The target is a bacterial TNase-like domain-containing protein.

Target sequence: MNGNVEELVNEFKNHGKNTPCLSVQLDNAVARLVDVYDGDTITVVLKVFGGYYKFPVRLFGIDTCEIKSKSPWNHEMAIKARDTLVKLATNDSDLEKNVVLVRLTTTGTDKYGRLLCKVTNLDGTCDFSQKLLDLRLAYNYTGNKKLDDLQQRQLLEKN

Starting minibinder: SITVTLNHAMARELIERNTGEKVDPDIPPDALAERHMEVFKDEGVTLLEQSKVGGIDIFTFRTKN

Predicted structure:
Amino acid sequence: MNGNVEELVNEFKNHGKNTPCLSVQLDNAVARLVDVYDGDTITVVLKVFGGYYKFPVRLFGIDTCEIKSKSPWNHEMAIKARDTLVKLATNDSDLEKNVVLVRLTTTGTDKYGRLLCKVTNLDGTCDFSQKLLDLRLAYNYTGNKKLDDLQQRQLLEKN
Amino acid sequence: SITVTLNHAMARELIERNTGEKVDPDIPPDALAERHMEVFKDEGVTLLEQSKVGGIDIFTFRTKN
């Protein structure tokens, strides 16, 4: 009993607080899209060394309205952005029944540990962030400024 | 492609999970990297970097995914 503890302690002795986190960097990697939370946040599955792992992903370069906004206008825009992102990825919205594939290129990680990615369809002809920008369902966001509901509406509402 | 950074213990665990064979905890890092690339050759694995940080062997592999 106690001999096993000494073996375990010895096994971990060189793996302290400076142990690196497992990390991935993606360059046009194929992944399965398994969830779309909103217009800028998705979940994918990657195959890495014989295993399959879920990764939360933020679409690079954009921000969309919040699903849980108390503003009815912003809430409706958030739903529209989410639903449009699903349609860009698949003609069939059932991500559980169908294997929907996308390509990912990491541009970094955010402060919550999500992968920041450029996300496209398999052949690279549709950049999902750019498409949402073109449709005015998203706005450019790569800085530290956080827009409130009114500011988001001022950017996205048609003149 | 996917680039993955692993320490010695993670690299051993992935080999053991995929082969069912125990890997010597004291395996030299060069041999471990070579074994890793052999086990996962169907994923097109190459070694980009091998270093030691705070006494811990670190490997950066790339797959062709």

Every structure and binding outcome here comes from computation, not measurement.

The first step makes three substitutions in the binder: S1V, I2Y and M10G. On the first strand, S1 pairs backbone to backbone with target D27, and I2 nestles among target V24, L26, A29 and V48. M10, in the first helix, grazes target L22. The predicted call: far worse than the starting design, which remains the incumbent. No reliable bound structure emerges. Tyrosine may be too bulky for that patch, and glycine may loosen the helix, but the effects can't be separated.

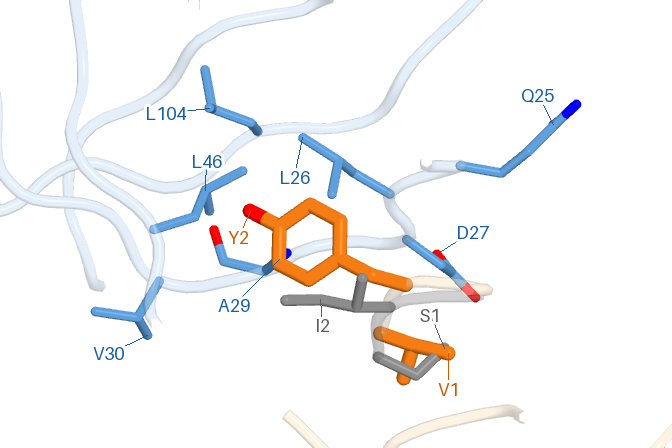
I2Y and S1V laid onto the starting pose, with old side chains in gray, new ones in orange, and target residues including L26, D27 and A29 in blue. In every panel, a dashed line is a polar contact in that particular model; the text counts only contacts that most of the models share.

Next come N18Q and V45L. Binder N18, in the first helix, hydrogen-bonds to the backbone of target F49, and the binder's loop residue V45 leans on the same phenylalanine. Once these are made, the binder is expected to grip more loosely than the incumbent does. Its placement is uncertain. Both substitutions keep their chemistry and add a carbon, so the fit may be sensitive to length.

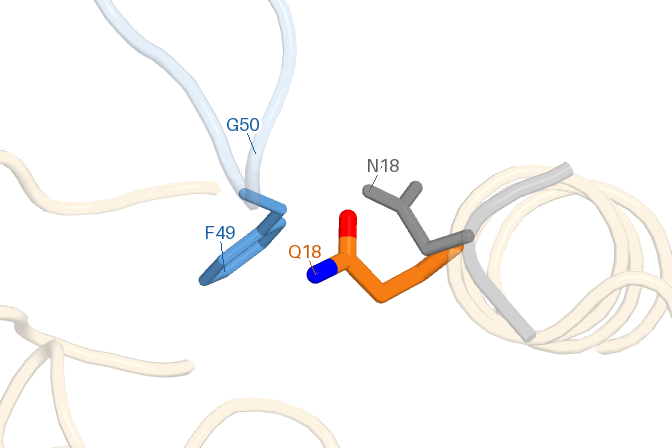
N18Q beside target F49 and G50.

F40L and N65F change a second-helix ring that touches target F49 and the binder's terminal residue, which rests on target A29 and hydrogen-bonds to the backbone of V30. Prediction places the pair below the incumbent, without a dependable pose. Leucine could cover less of target F49, while phenylalanine at position 65 has no side-chain group for hydrogen bonding.

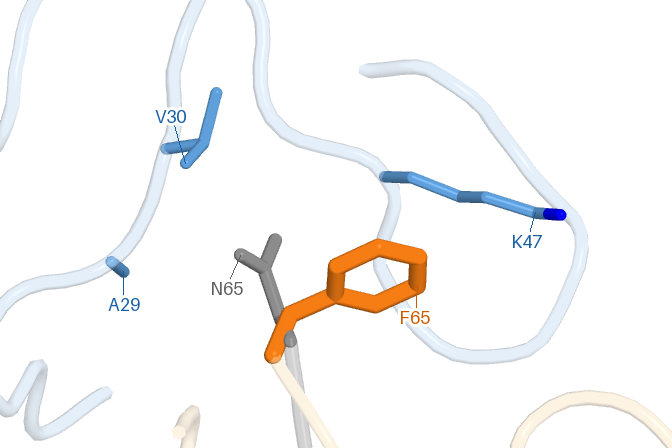
N65F with target A29, V30 and K47.

The following step combines S1G, V4F and I56L. S1 pairs with target D27, V4 lies against target V48 and F49, and I56, on the third strand, meets target H15. When these are introduced, the modelled complex is much weaker, and its geometry is unresolved. A ring at position 4 might crowd the interface, and glycine might fray the strand's end.

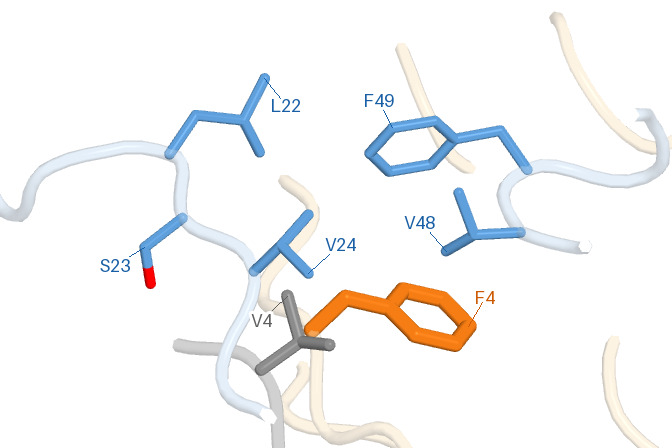
V4F among target L22, V24, V48 and F49.

Now take I2M, N7P and F61L. I2 occupies the patch around target L26 and V48, N7 brushes target T19 from the first strand, and F61 reaches target F49 from the third. This variant's affinity is estimated to be higher than the incumbent's, and all three substitutions carry forward.

M2 keeps target L26 and V48, L61 still meets target F49, and P7 has no consistent partner. Elsewhere, binder E43 gains packing against target K47, as does binder N65 against target V30. Flexible methionine or rigid proline may help the strand settle, though no single substitution can claim the gain.

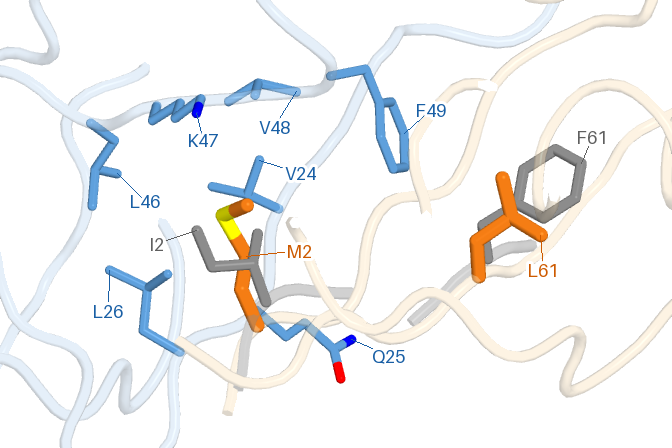
I2M and F61L with target residues including L26, V48 and F49.

L61M, on its own, replaces the leucine just installed against target F49. Here's the deal with this variant: it is predicted to bind about the same, so the incumbent keeps L61. Methionine maintains the contact, suggesting that this position accepts more than one hydrophobic shape.

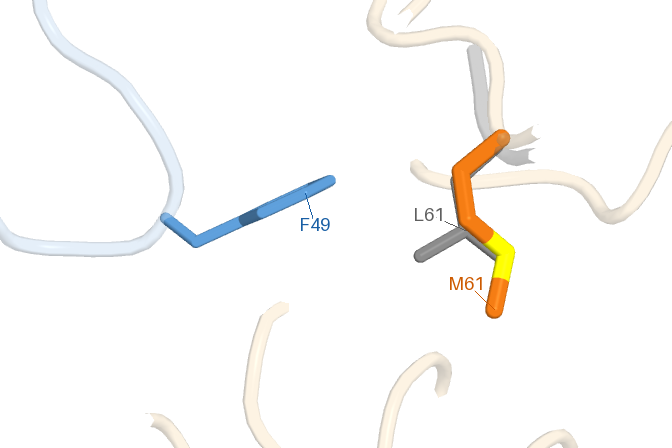
L61M next to target F49.

D42N and E43K alter neighbouring acids in the second helix. D42 has no lasting contact with the target, while E43 lies along target K47 and F49 and hydrogen-bonds to the backbone of F49 and G50. The computed verdict: far worse. The variant has no trustworthy pose, but E43K is the likelier cause. Lysine cannot accept hydrogen bonds from backbone amides, and it would bring a positive charge near target K47.

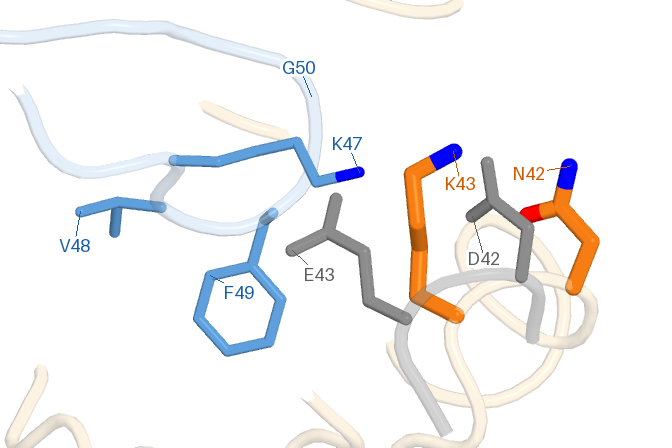
E43K and D42N with target K47, V48, F49 and G50.

Another step pairs L6V with E43T. L6 touches target F49 from the first strand, and E43 holds the backbone of that same target loop. With both changes made, the binder should, by prediction, hold on far more loosely than the incumbent. V6 and T43 only skim target F49, the glutamate's hydrogen bonds are gone, and binder N65 loses its packing against target V30. Both new side chains appear too short for the job.

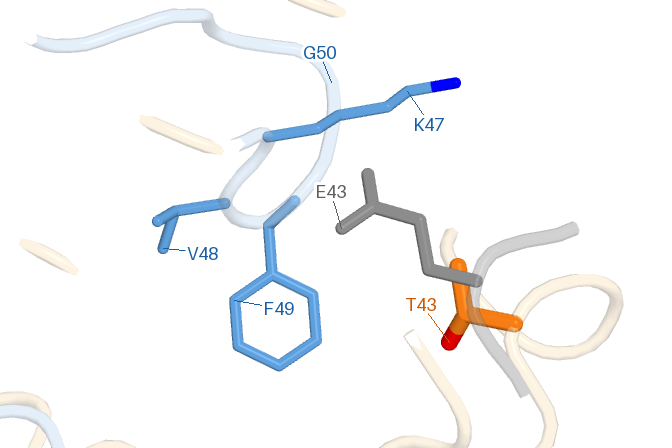
E43T facing target K47 through G50.

S1T and E43D revisit the strand end paired with target D27 and the glutamate bonded to target F49 and G50. The calculation puts this variant far below the incumbent and yields no convincing complex. Aspartate keeps the charge but is a carbon shorter, which suggests that reach matters at position 43. The threonine could also contribute.

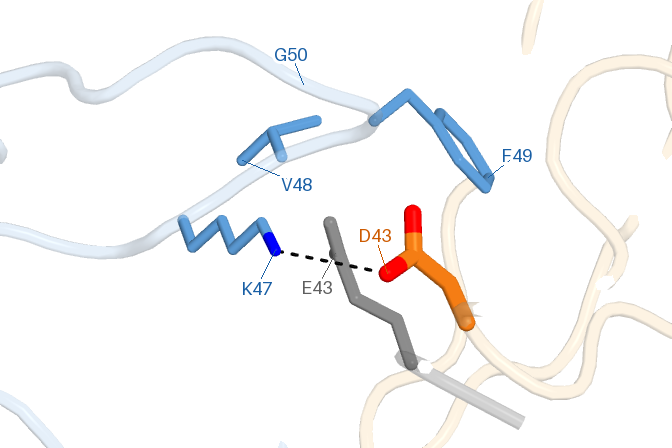
E43D alongside target K47, V48, F49 and G50.

Then come V4A and N18F. Binder V4 contacts target V48 and F49, and binder N18 bonds to the backbone of target F49. With the pair introduced, the predicted complex is weaker. A4 retains target F49 but loses V48, while F18 rests against target G50 without the old hydrogen bond. The ring's new contact apparently doesn't repay those losses.

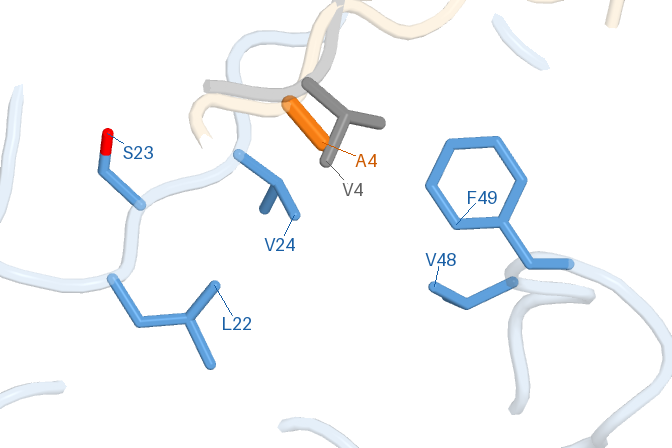
V4A, from the variant with N18F, near target L22, V24, V48 and F49.

V4A appears again, now with L14I. Along with the valine against target V48 and F49, this changes a first-helix leucine that touches target F49. Estimated affinity is much lower than the incumbent's, and the binding arrangement is unclear. Isoleucine branches close to the backbone, so it may suit the helix or the contact less well, compounding any gap left by alanine.

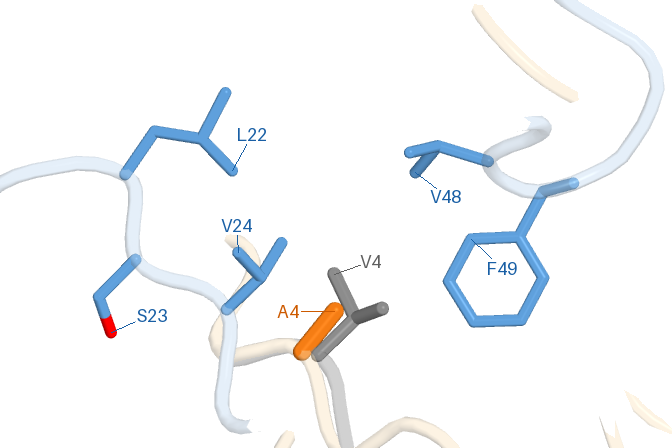
V4A, from the variant with L14I, near target L22, V24, V48 and F49.

L6V and L61K replace two strand leucines that both press against target F49. The story for this variant is that it's predicted to bind far worse. There is no firm pose to inspect, but valine fell short at position 6 earlier, and lysine would put a charge in a greasy pocket where burial is probably costly.

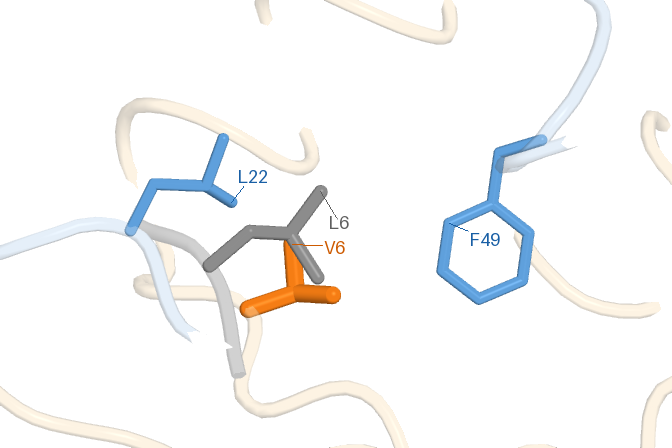
L6V with target L22 and F49.

The next combination is S1I, E43R and L61F. S1 pairs with target D27, E43 bonds to the target's F49 and G50 backbone, and L61 touches target F49. The modelled call: far worse, with no settled placement. Arginine is a plausible culprit, since, like lysine, it reverses the charge and cannot stand in for glutamate as a hydrogen-bond acceptor.

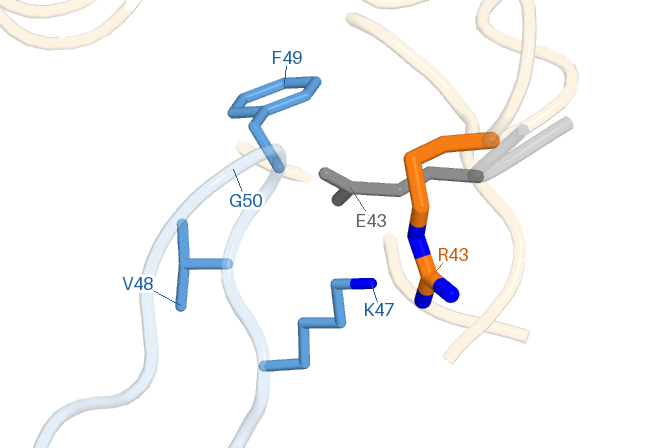
E43R near target K47, V48, F49 and G50.

I58T and L61F both sit on the third strand, where I58 contacts target P20 and L61 contacts target F49. Once they are made, the binder is expected to grip more tightly, and this variant becomes the incumbent.

The restored F61 sits against target F49. T58 only grazes target P20, but binder P7 now settles against that proline. The ring may fill the pocket well in this setting, or the smaller threonine may make room for P7. Since an earlier gain included the reverse change, F61L, phenylalanine can't be credited alone. It does look an unlikely cause of the previous step's drop.

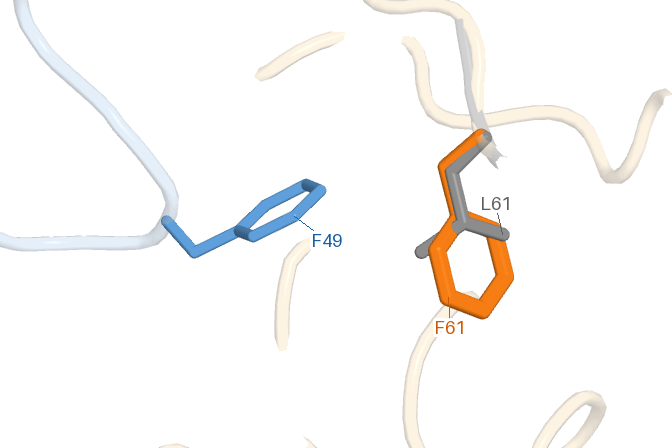
L61F beside target F49.

E43L, T58R and N65Q follow. E43 bonds to the backbone of target F49 and G50, T58 lightly touches target P20, and N65 meets target A29 and V30. The prediction ranks this trio far below the incumbent, and its contacts can't be read with confidence. Leucine's side chain cannot make glutamate's hydrogen bonds, which fits the other results at position 43, though the longer residues at 58 and 65 may add to the loss.

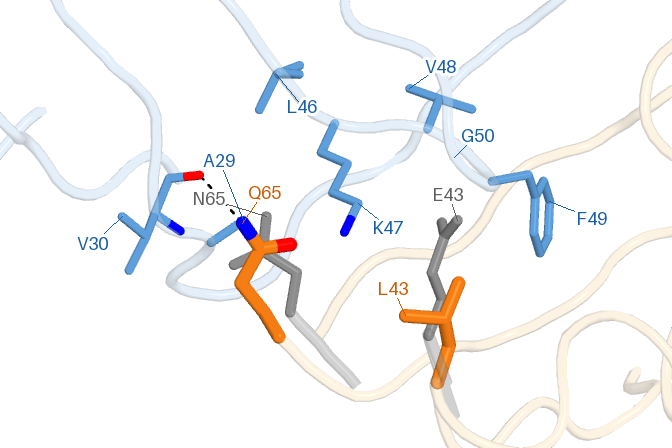
E43L and N65Q with target residues including A29, V30, K47, F49 and G50.

L14F changes only the first-helix leucine that rests against target F49. When it is introduced, the computed complex is much tighter, and the variant takes over as incumbent. F14 keeps target F49 and also reaches target L22, V48 and Y53, while binder V4 gives up a contact with target V24. Here the gain belongs to one substitution. The broad ring probably fills a hydrophobic hollow that leucine only partly occupied and that isoleucine would not fill either.

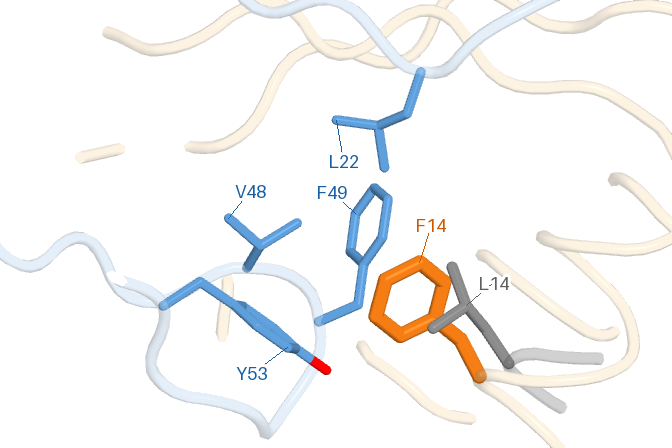
L14F among target L22, V48, F49 and Y53.

That variant is the best design overall. It carries I2M, N7P, L14F and I58T, has a confidently modelled interface, and is predicted to bind far better than the start.

Final sequence: SMTVTLPHAMAREFIERNTGEKVDPDIPPDALAERHMEVFKDEGVTLLEQSKVGGIDTFTFRTKN

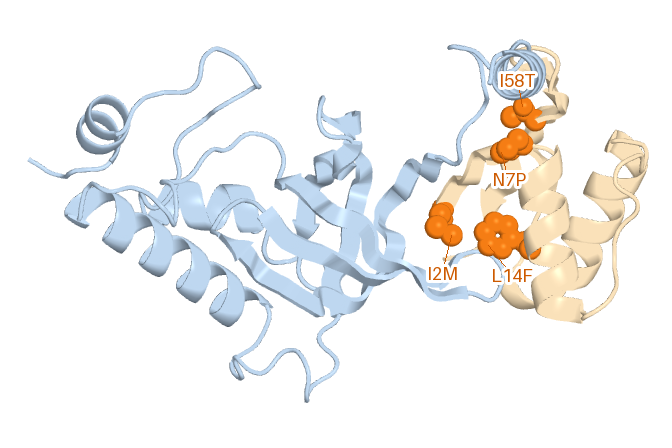
The whole final complex, with the target in pale blue, the binder in pale orange, and the side chains changed by I2M, N7P, L14F and I58T as orange spheres.

The predictions favor a binder that pairs with the target's strand and encloses its F49. Binder S1, T3 and T5 supply the pairing, through backbone hydrogen bonds to target D27, Q25 and S23. Binder V4, L6, F14, H36, F40, V45, F61 and T63 form the largely hydrophobic enclosure. The clearest preference is for phenylalanine at position 14, spanning target L22, V48, F49 and Y53. Position 61 is more forgiving, accommodating leucine, methionine or phenylalanine. Toward the edges, binder M2 offers a flexible nonpolar chain to target L26 and V48, while binder P7 and I56 cover target P20.

Among polar residues, the predictions favor keeping glutamate at binder position 43, where it has both the length and the chemistry to bond to the backbone of target F49 and G50. Every variant that replaces it fares far worse, though always with other substitutions present. The best design also keeps hydrogen bonds from binder R17, N18 and N65 to target Y53, F49 and V30, respectively.

The cautions likewise come from combined substitutions. They argue against shortening L6 or F40, making V4 much larger or smaller, replacing binder N18, or putting tyrosine at position 2, glycine in the first helix or a charge at position 61.